# Mutating a minibinder against an HxlR family transcriptional regulator

The target is an HxlR family transcriptional regulator from Bacillales.

Target sequence: MKKAEKTYNIPVEATLEVIGGKWKTVILCHLTHGPMRTSELKKAMPAITQKMLTQQLRELEEDGVINRIVYNQVPPKVVYELNEFGWTLKPVLDQLCTWGEEYIKKGQAIKK

Starting binder: SEAKIKEYMKDDREEITQNKKDLKDSNAELQSLKEQLANSSSKKERKELRRQIEEEELHMAAMKRMIKDNKEELAALEKFLAELNQ

Predicted starting complex, target first:
């Protein structure tokens, strides 16, 4: 089994292969609030380029944590959403957000 | 609502335009990588170039899929909006 041939020194290395980098974690955090169109994700992250967003979404889809859903409705729409496995990341993402909030408060207090 | 439909249509047009530009750039990068592979005699360098070519081809396919989805959505939204205004 090809994935079983990978070895890690510590488990967080595997985590970073999936959510590593700035954009993947941010995308996943937005998706914990519901499915989003590519355009909605881009507006939520105005600094990301279209090319980078497309690449990040493809990689997250390949890693099996998000699904691209085509709703054949009126009006039709294409969205990305966390799948069942991807939702297991929510407690991790929540803790990252909590840590980030405290970090921001610490930075603001230092500057005062 | 009609305003939301128009917003989605605007988003689709902008995404189509940007993805087409990115696809053209990606195709140029792909051709550059193929030229580098053709001129390389290093086994290690050739292996890395083949990996990069495969990755670029996957990325181009994803961009083509998004353009197709945006065009189909745009056409359906235009039809829906026209029917609303009759």

Every structure and effect described here comes from a computer model's prediction of the interface, and none is measured.

## Trial 1: L58N/R65V

L58N/R65V, both in the binder's second helix, ranks lower than the starting design. Originally, L58 lies against target R58, while R65 forms a salt bridge with target E61 and rests on the like-charged target R68. The model cannot place the mutant with confidence, so its contacts are unknown, and either mutation could be responsible.

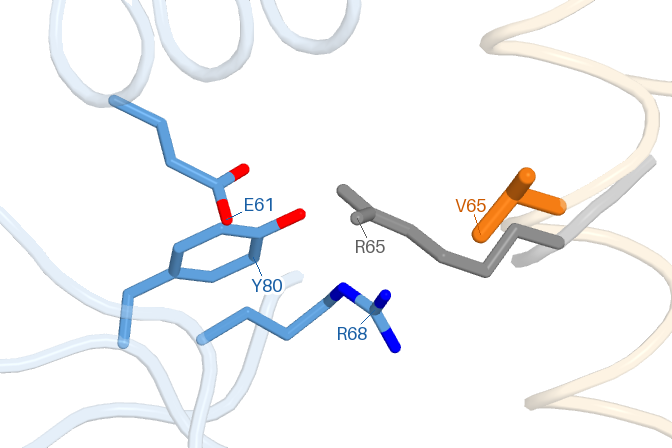
R65V with target E61, R68 and Y80; in close-ups the old side chain is gray, the new one orange and target residues blue. Only one of the repeated predictions is pictured each time, with dashes for its possible hydrogen bonds; the text counts only contacts that most of the models share.

## Trial 2: D11A/A62G

With D11A/A62G, the design is far less likely to bind, by the model, and no reliable complex emerges. In helix 1, alanine cannot reproduce D11's hydrogen bond to target S39 or its salt bridge with target K43. In helix 2, glycine removes the methyl group that meets target R58 and may also loosen the helix.

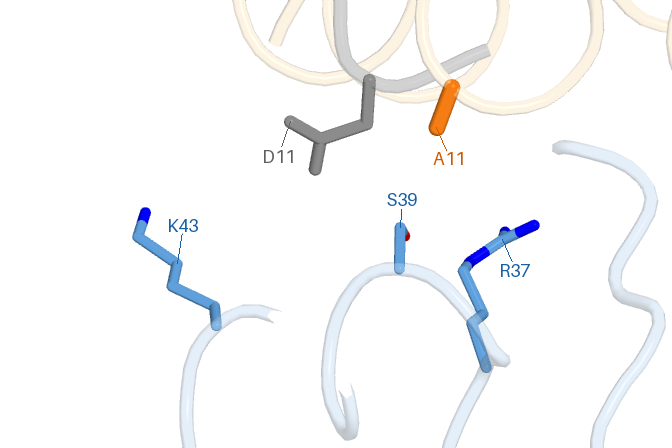
D11A beside target R37, S39 and K43.

## Trial 3: M66V

M66V leaves the ranking about the same, so the starting design stays. From helix 2, methionine reaches target T54 and Y80, whereas the shorter valine only grazes target R68 and Y80. Elsewhere, binder E73 gains contact with target K77 and binder N19 loses target Q50. Methionine's packing appears dispensable in this background.

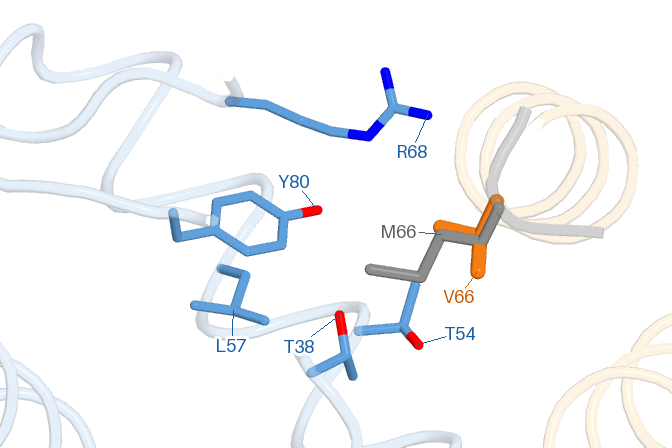
M66V among target T38, T54, L57, R68 and Y80.

## Trial 4: D12H/E56D

D12H/E56D is a predicted loss. In helix 1, D12's salt bridge with target R37 gives way to a faint histidine contact. In helix 2, E56 only brushes target K51, and aspartate makes no lasting contact. Hydrogen bonds to target S39 and K51 also disappear. The missing charge pair is a plausible cause, though the mutations are not tested separately.

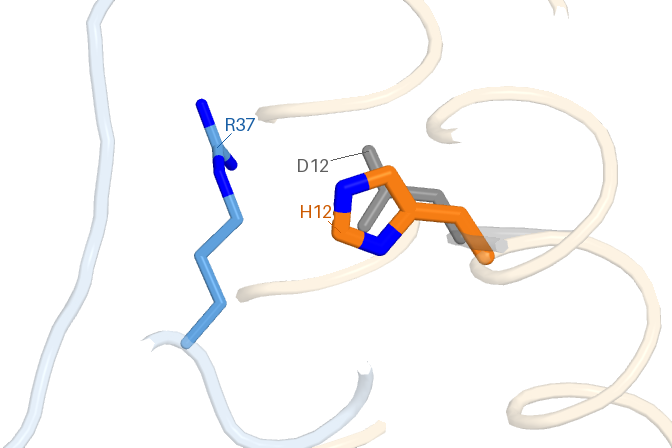
D12H next to target R37.

## Trial 5: Y8D/E72T

Y8D/E72T is predicted to bind more tightly and becomes the best design so far. Y8 in helix 1 leans on target R37; aspartate keeps that contact and adds a salt bridge. Binder E15 also trades packing against target T38 for a hydrogen bond. Position 72 in helix 2 has no stable target contact before or after, so the added negative charge at R37 is the likelier explanation, though an indirect effect of E72T remains possible.

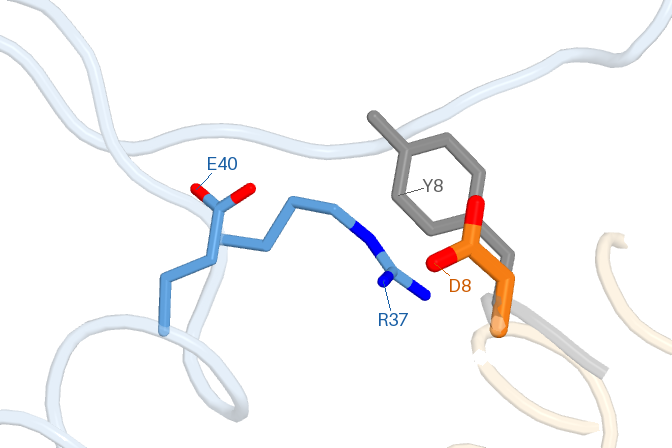
Y8D with target R37 and E40.

## Trial 6: E15H/M66V

Adding E15H/M66V makes the modelled interaction much weaker. E15 in helix 1 hydrogen-bonds to target T38 and the backbone of target S39, a job well suited to a carboxylate. The mutant's placement is too uncertain to read contacts from. Since M66V alone changes little in the starting design, suspicion falls on E15H, although the background now differs.

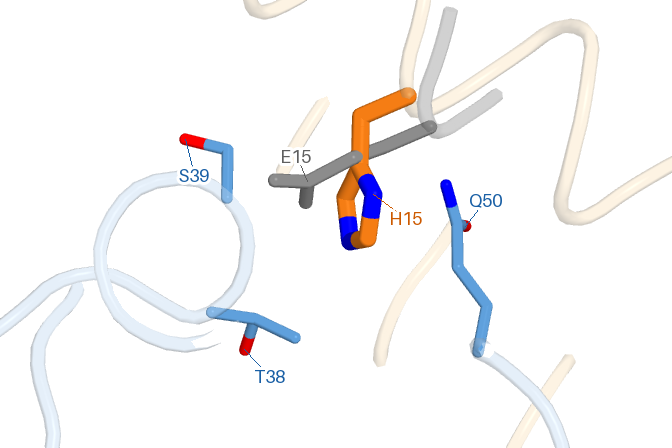
E15H near target T38, S39 and Q50.

## Trial 7: H59Q

H59Q ranks higher and is carried forward. The histidine in helix 2 sits against target K51, T54 and Q55. Glutamine keeps the Q55 contact and hydrogen-bonds to both the K51 backbone and target R58, while binder M63 settles against K51. This single mutation earns the credit, probably because its flexible amide can donate and accept hydrogen bonds at once.

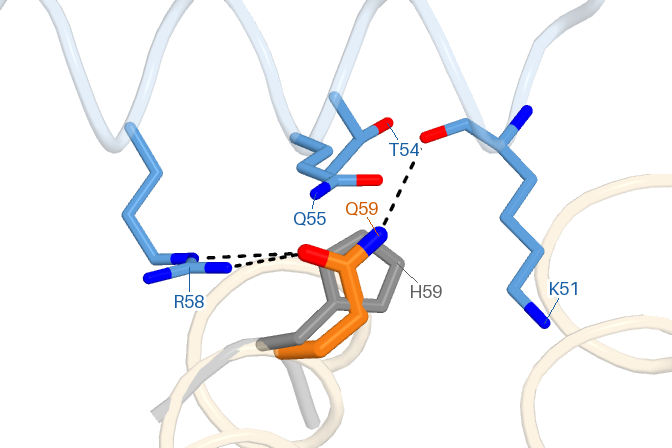
H59Q with target K51, T54, Q55 and R58.

## Trial 8: D22E/M66Q

D22E/M66Q brings a large predicted loss. In helix 1, glutamate makes fuller contact with target Q50 and K51 than D22 does, including a backbone hydrogen bond. Q66 hydrogen-bonds to target T38 but gives up methionine's packing against target T38, T54, L57 and Y80. Binder R65 also loses its salt bridge with target E61. Given that valine is tolerated in trial 3, the trouble may be a polar amide in a partly hydrophobic patch.

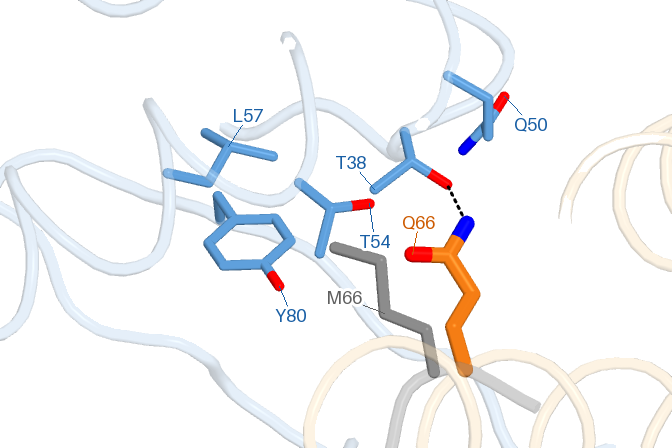
M66Q among target T38, Q50, T54, L57 and Y80.

## Trial 9: E55K/M66V

The E55K/M66V design is predicted to bind more weakly. E55 in helix 2 pairs with target R58, despite lying near the acidic target E59. Lysine breaks that salt bridge without forming one to E59. V66 only skims target R68, and binder E15 loses its hydrogen bond to target T38. The charge reversal is a reasonable suspect, but reduced packing may contribute.

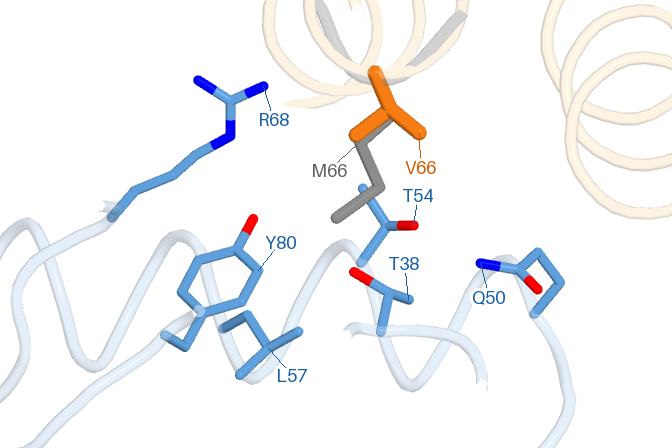
M66V with target T38, Q50, T54, L57, R68 and Y80.

## Trial 10: E7D/L77W

E7D/L77W makes no appreciable difference to the ranking and is not kept. Shortening E7 in helix 1 removes its salt bridge with target K43, while tryptophan in helix 2 rests on target P75 just as leucine does. Perhaps binder D11, which also pairs with K43, makes E7 expendable, or perhaps the two mutations offset each other.

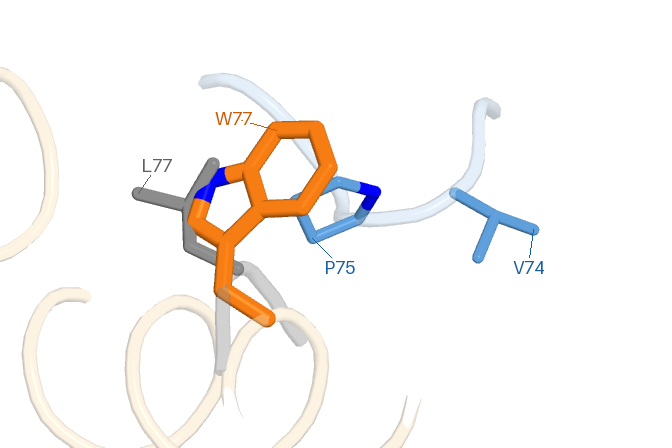
L77W beside target V74 and P75.

## Trial 11: D22I/E73R

By the model, D22I/E73R is less likely to bind. E73 in helix 2 forms a salt bridge with target R37, touches target K77 and hydrogen-bonds to the backbone of target V78. Arginine bonds to the target P76 backbone instead and puts positive charge beside R37. I22 fits more closely against target Q50 and K51, but apparently cannot make up for this.

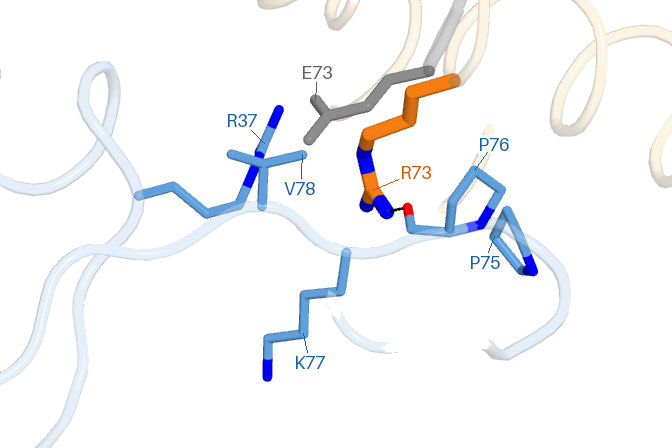
E73R with target R37, P75, P76, K77 and V78.

## Trial 12: D22S/E73L

D22S/E73L ranks lower than the best design so far. S22 contacts target K51, and L73 lies against target P76 without glutamate's salt bridge or hydrogen bond. Binder E15 also loses its hydrogen bonds to target T38 and S39. Leucine introduces no repulsion, so losing the acid may be the common problem in trials 11 and 12, though both also change position 22.

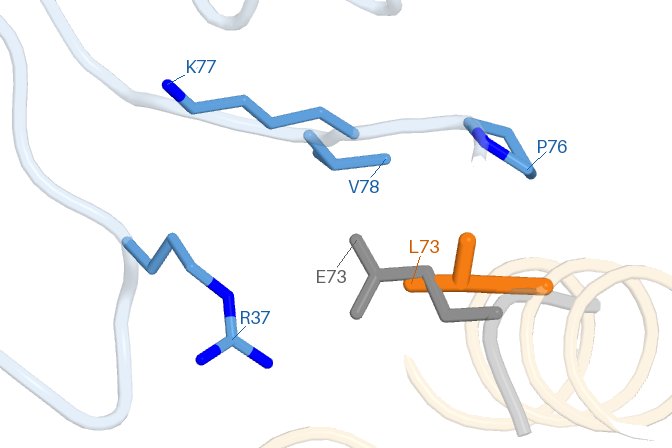
E73L with target R37, P76, K77 and V78.

## Trial 13: N19L/Q59K

The modelled interaction gets far weaker with N19L/Q59K. Beforehand, N19 in helix 1 touches target Q50, and Q59 links target K51 and R58. There is no dependable structure for the mutant. One inference is that lysine, unable to accept a hydrogen bond from R58, fits poorly between two basic residues, but N19L may matter too.

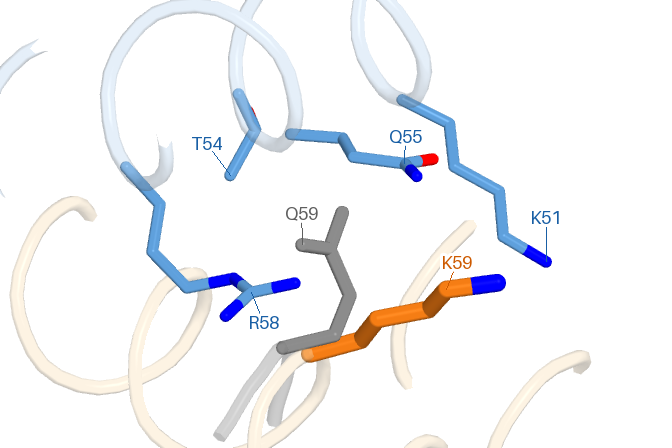
Q59K near target K51, T54, Q55 and R58.

## Trial 14: D11L/E55H

D11L/E55H ranks far lower. Leucine forfeits D11's salt bridge with target K43 and hardly reaches target S39. Histidine replaces E55's salt bridge to target R58 with a hydrogen bond. Binder E7 and D12 also lose their pairings with target K43 and R37, suggesting that the damage spreads through the charged contacts of helix 1.

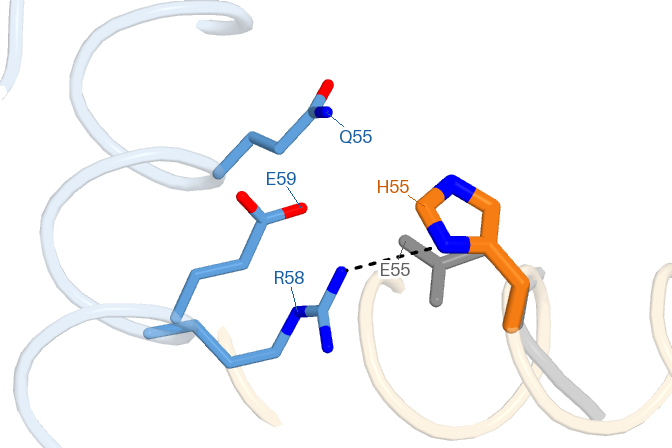
E55H beside target Q55, R58 and E59.

## Trial 15: E15Y/A76V

With E15Y/A76V, the design is predicted to bind much more weakly. Tyrosine spreads over target T38, S39 and Q50 but makes none of glutamate's hydrogen bonds. In helix 2, valine keeps alanine's contact with target P76 and adds target P75. Together with trial 6, this suggests that an aromatic ring is a poor substitute for E15's carboxylate, though neither trial isolates that position.

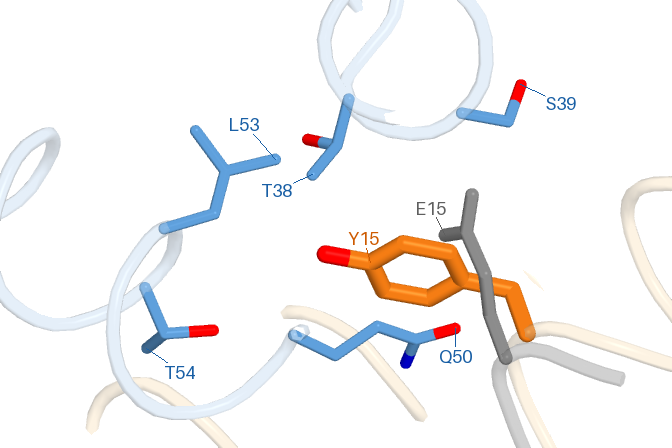
E15Y among target T38, S39, Q50, L53 and T54.

## Trial 16: K10Q/M63E

K10Q/M63E gives a predicted gain, and both mutations join the best design so far. M63 in helix 2 simply lies against target K51, whereas glutamate forms a salt bridge with it. Binder S26 gains a hydrogen bond to the same lysine. Position 10 in helix 1 makes no persistent target contact either way. The new charge pair is the likely driver, although removing a lysine could also help against this basic surface.

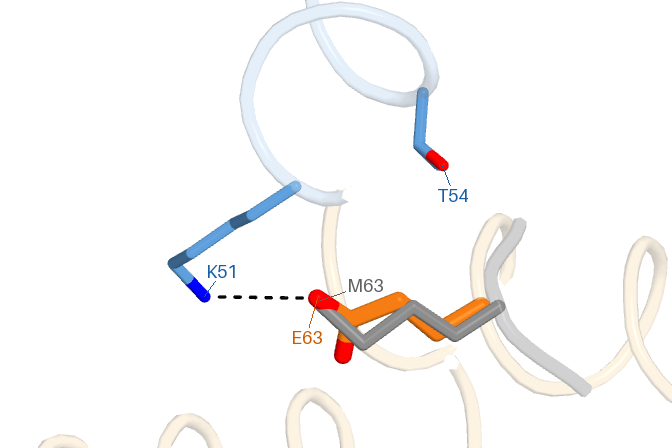
M63E with target K51 and T54.

## Trial 17: R65Q

R65Q leaves the modelled interaction essentially unchanged, so arginine stays. Glutamine still rests on target R68, but both the salt bridge with target E61 and the like-charge encounter with R68 are gone. The lost attraction and the relieved repulsion may roughly cancel.

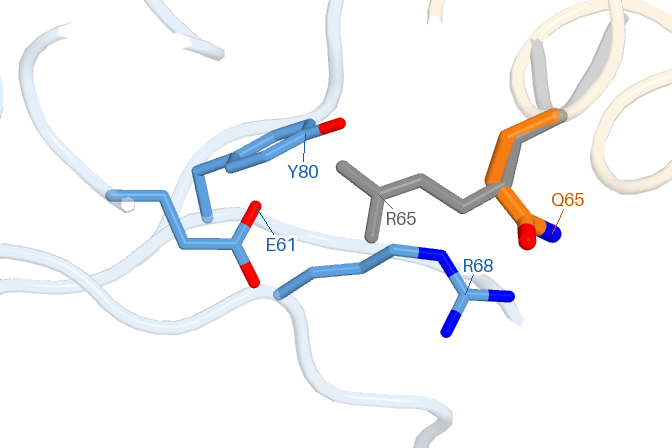
R65Q with target E61, R68 and Y80.

## Trial 18: L58R/L77N

L58R/L77N ranks about level with the best design so far and is not adopted. The new arginine still lies against target R58, now with a like charge, and forms a salt bridge with target E62. N77 retains contact with target P75. Further salt bridges appear, from binder K4 to target E40 and from binder D11 to target R37. The contacts do not fully explain why these additions bring no predicted gain.

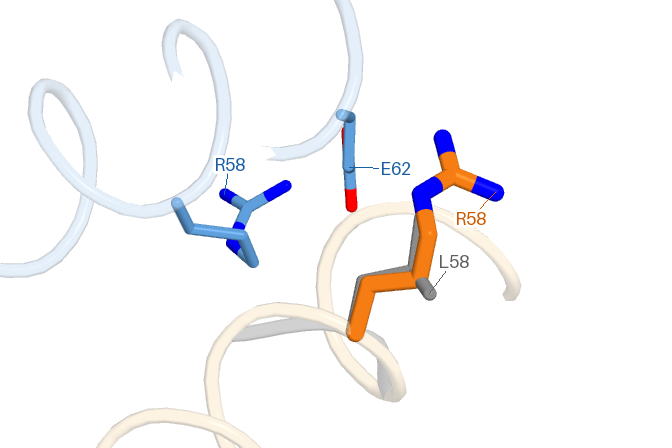
Binder L58R beside target R58 and E62.

## The final design: Y8D/K10Q/H59Q/M63E/E72T

The overall best is the design from trial 16, which also carries the mutations from trials 5 and 7. It ranks far higher than the start, and its interface is predicted with confidence.

Final binder: SEAKIKEDMQDDREEITQNKKDLKDSNAELQSLKEQLANSSSKKERKELRRQIEEEELQMAAEKRMIKDNKTELAALEKFLAELNQ

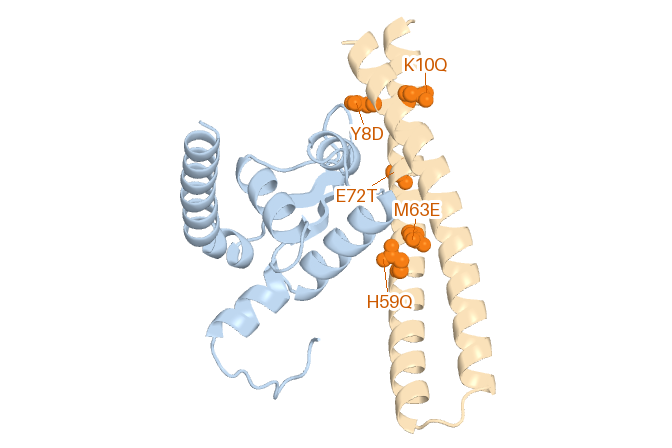
The whole final complex, with the target pale blue, the binder pale orange and side chains that differ from the start as orange spheres.

## What this target wants from a binder

The predictions favor acidic side chains facing the target's basic residues: binder D8, D12 and E73 around target R37, binder D11 at target K43, binder E63 at target K51, and binder E55 at target R58. They also favor well-placed hydrogen bonds, from a glutamate at binder position 15 to target T38 and S39, and from a glutamine at binder position 59 to target K51 and R58. Of these, only Q59 is supported by a single mutation; the rest are inferred from paired changes.

Binder position 66 appears to prefer a nonpolar side chain, with methionine retained and valine tolerated in the starting design. There is more freedom at binder positions 7 and 77, and position 65 accepts glutamine.

The modelled results argue against replacing the main acids with basic, hydrophobic or aromatic residues, even when the replacement touches more of the target. Glycine at binder position 62, lysine at 59 and glutamine at 66 also deserve caution, since each appears in a pair with a large predicted loss.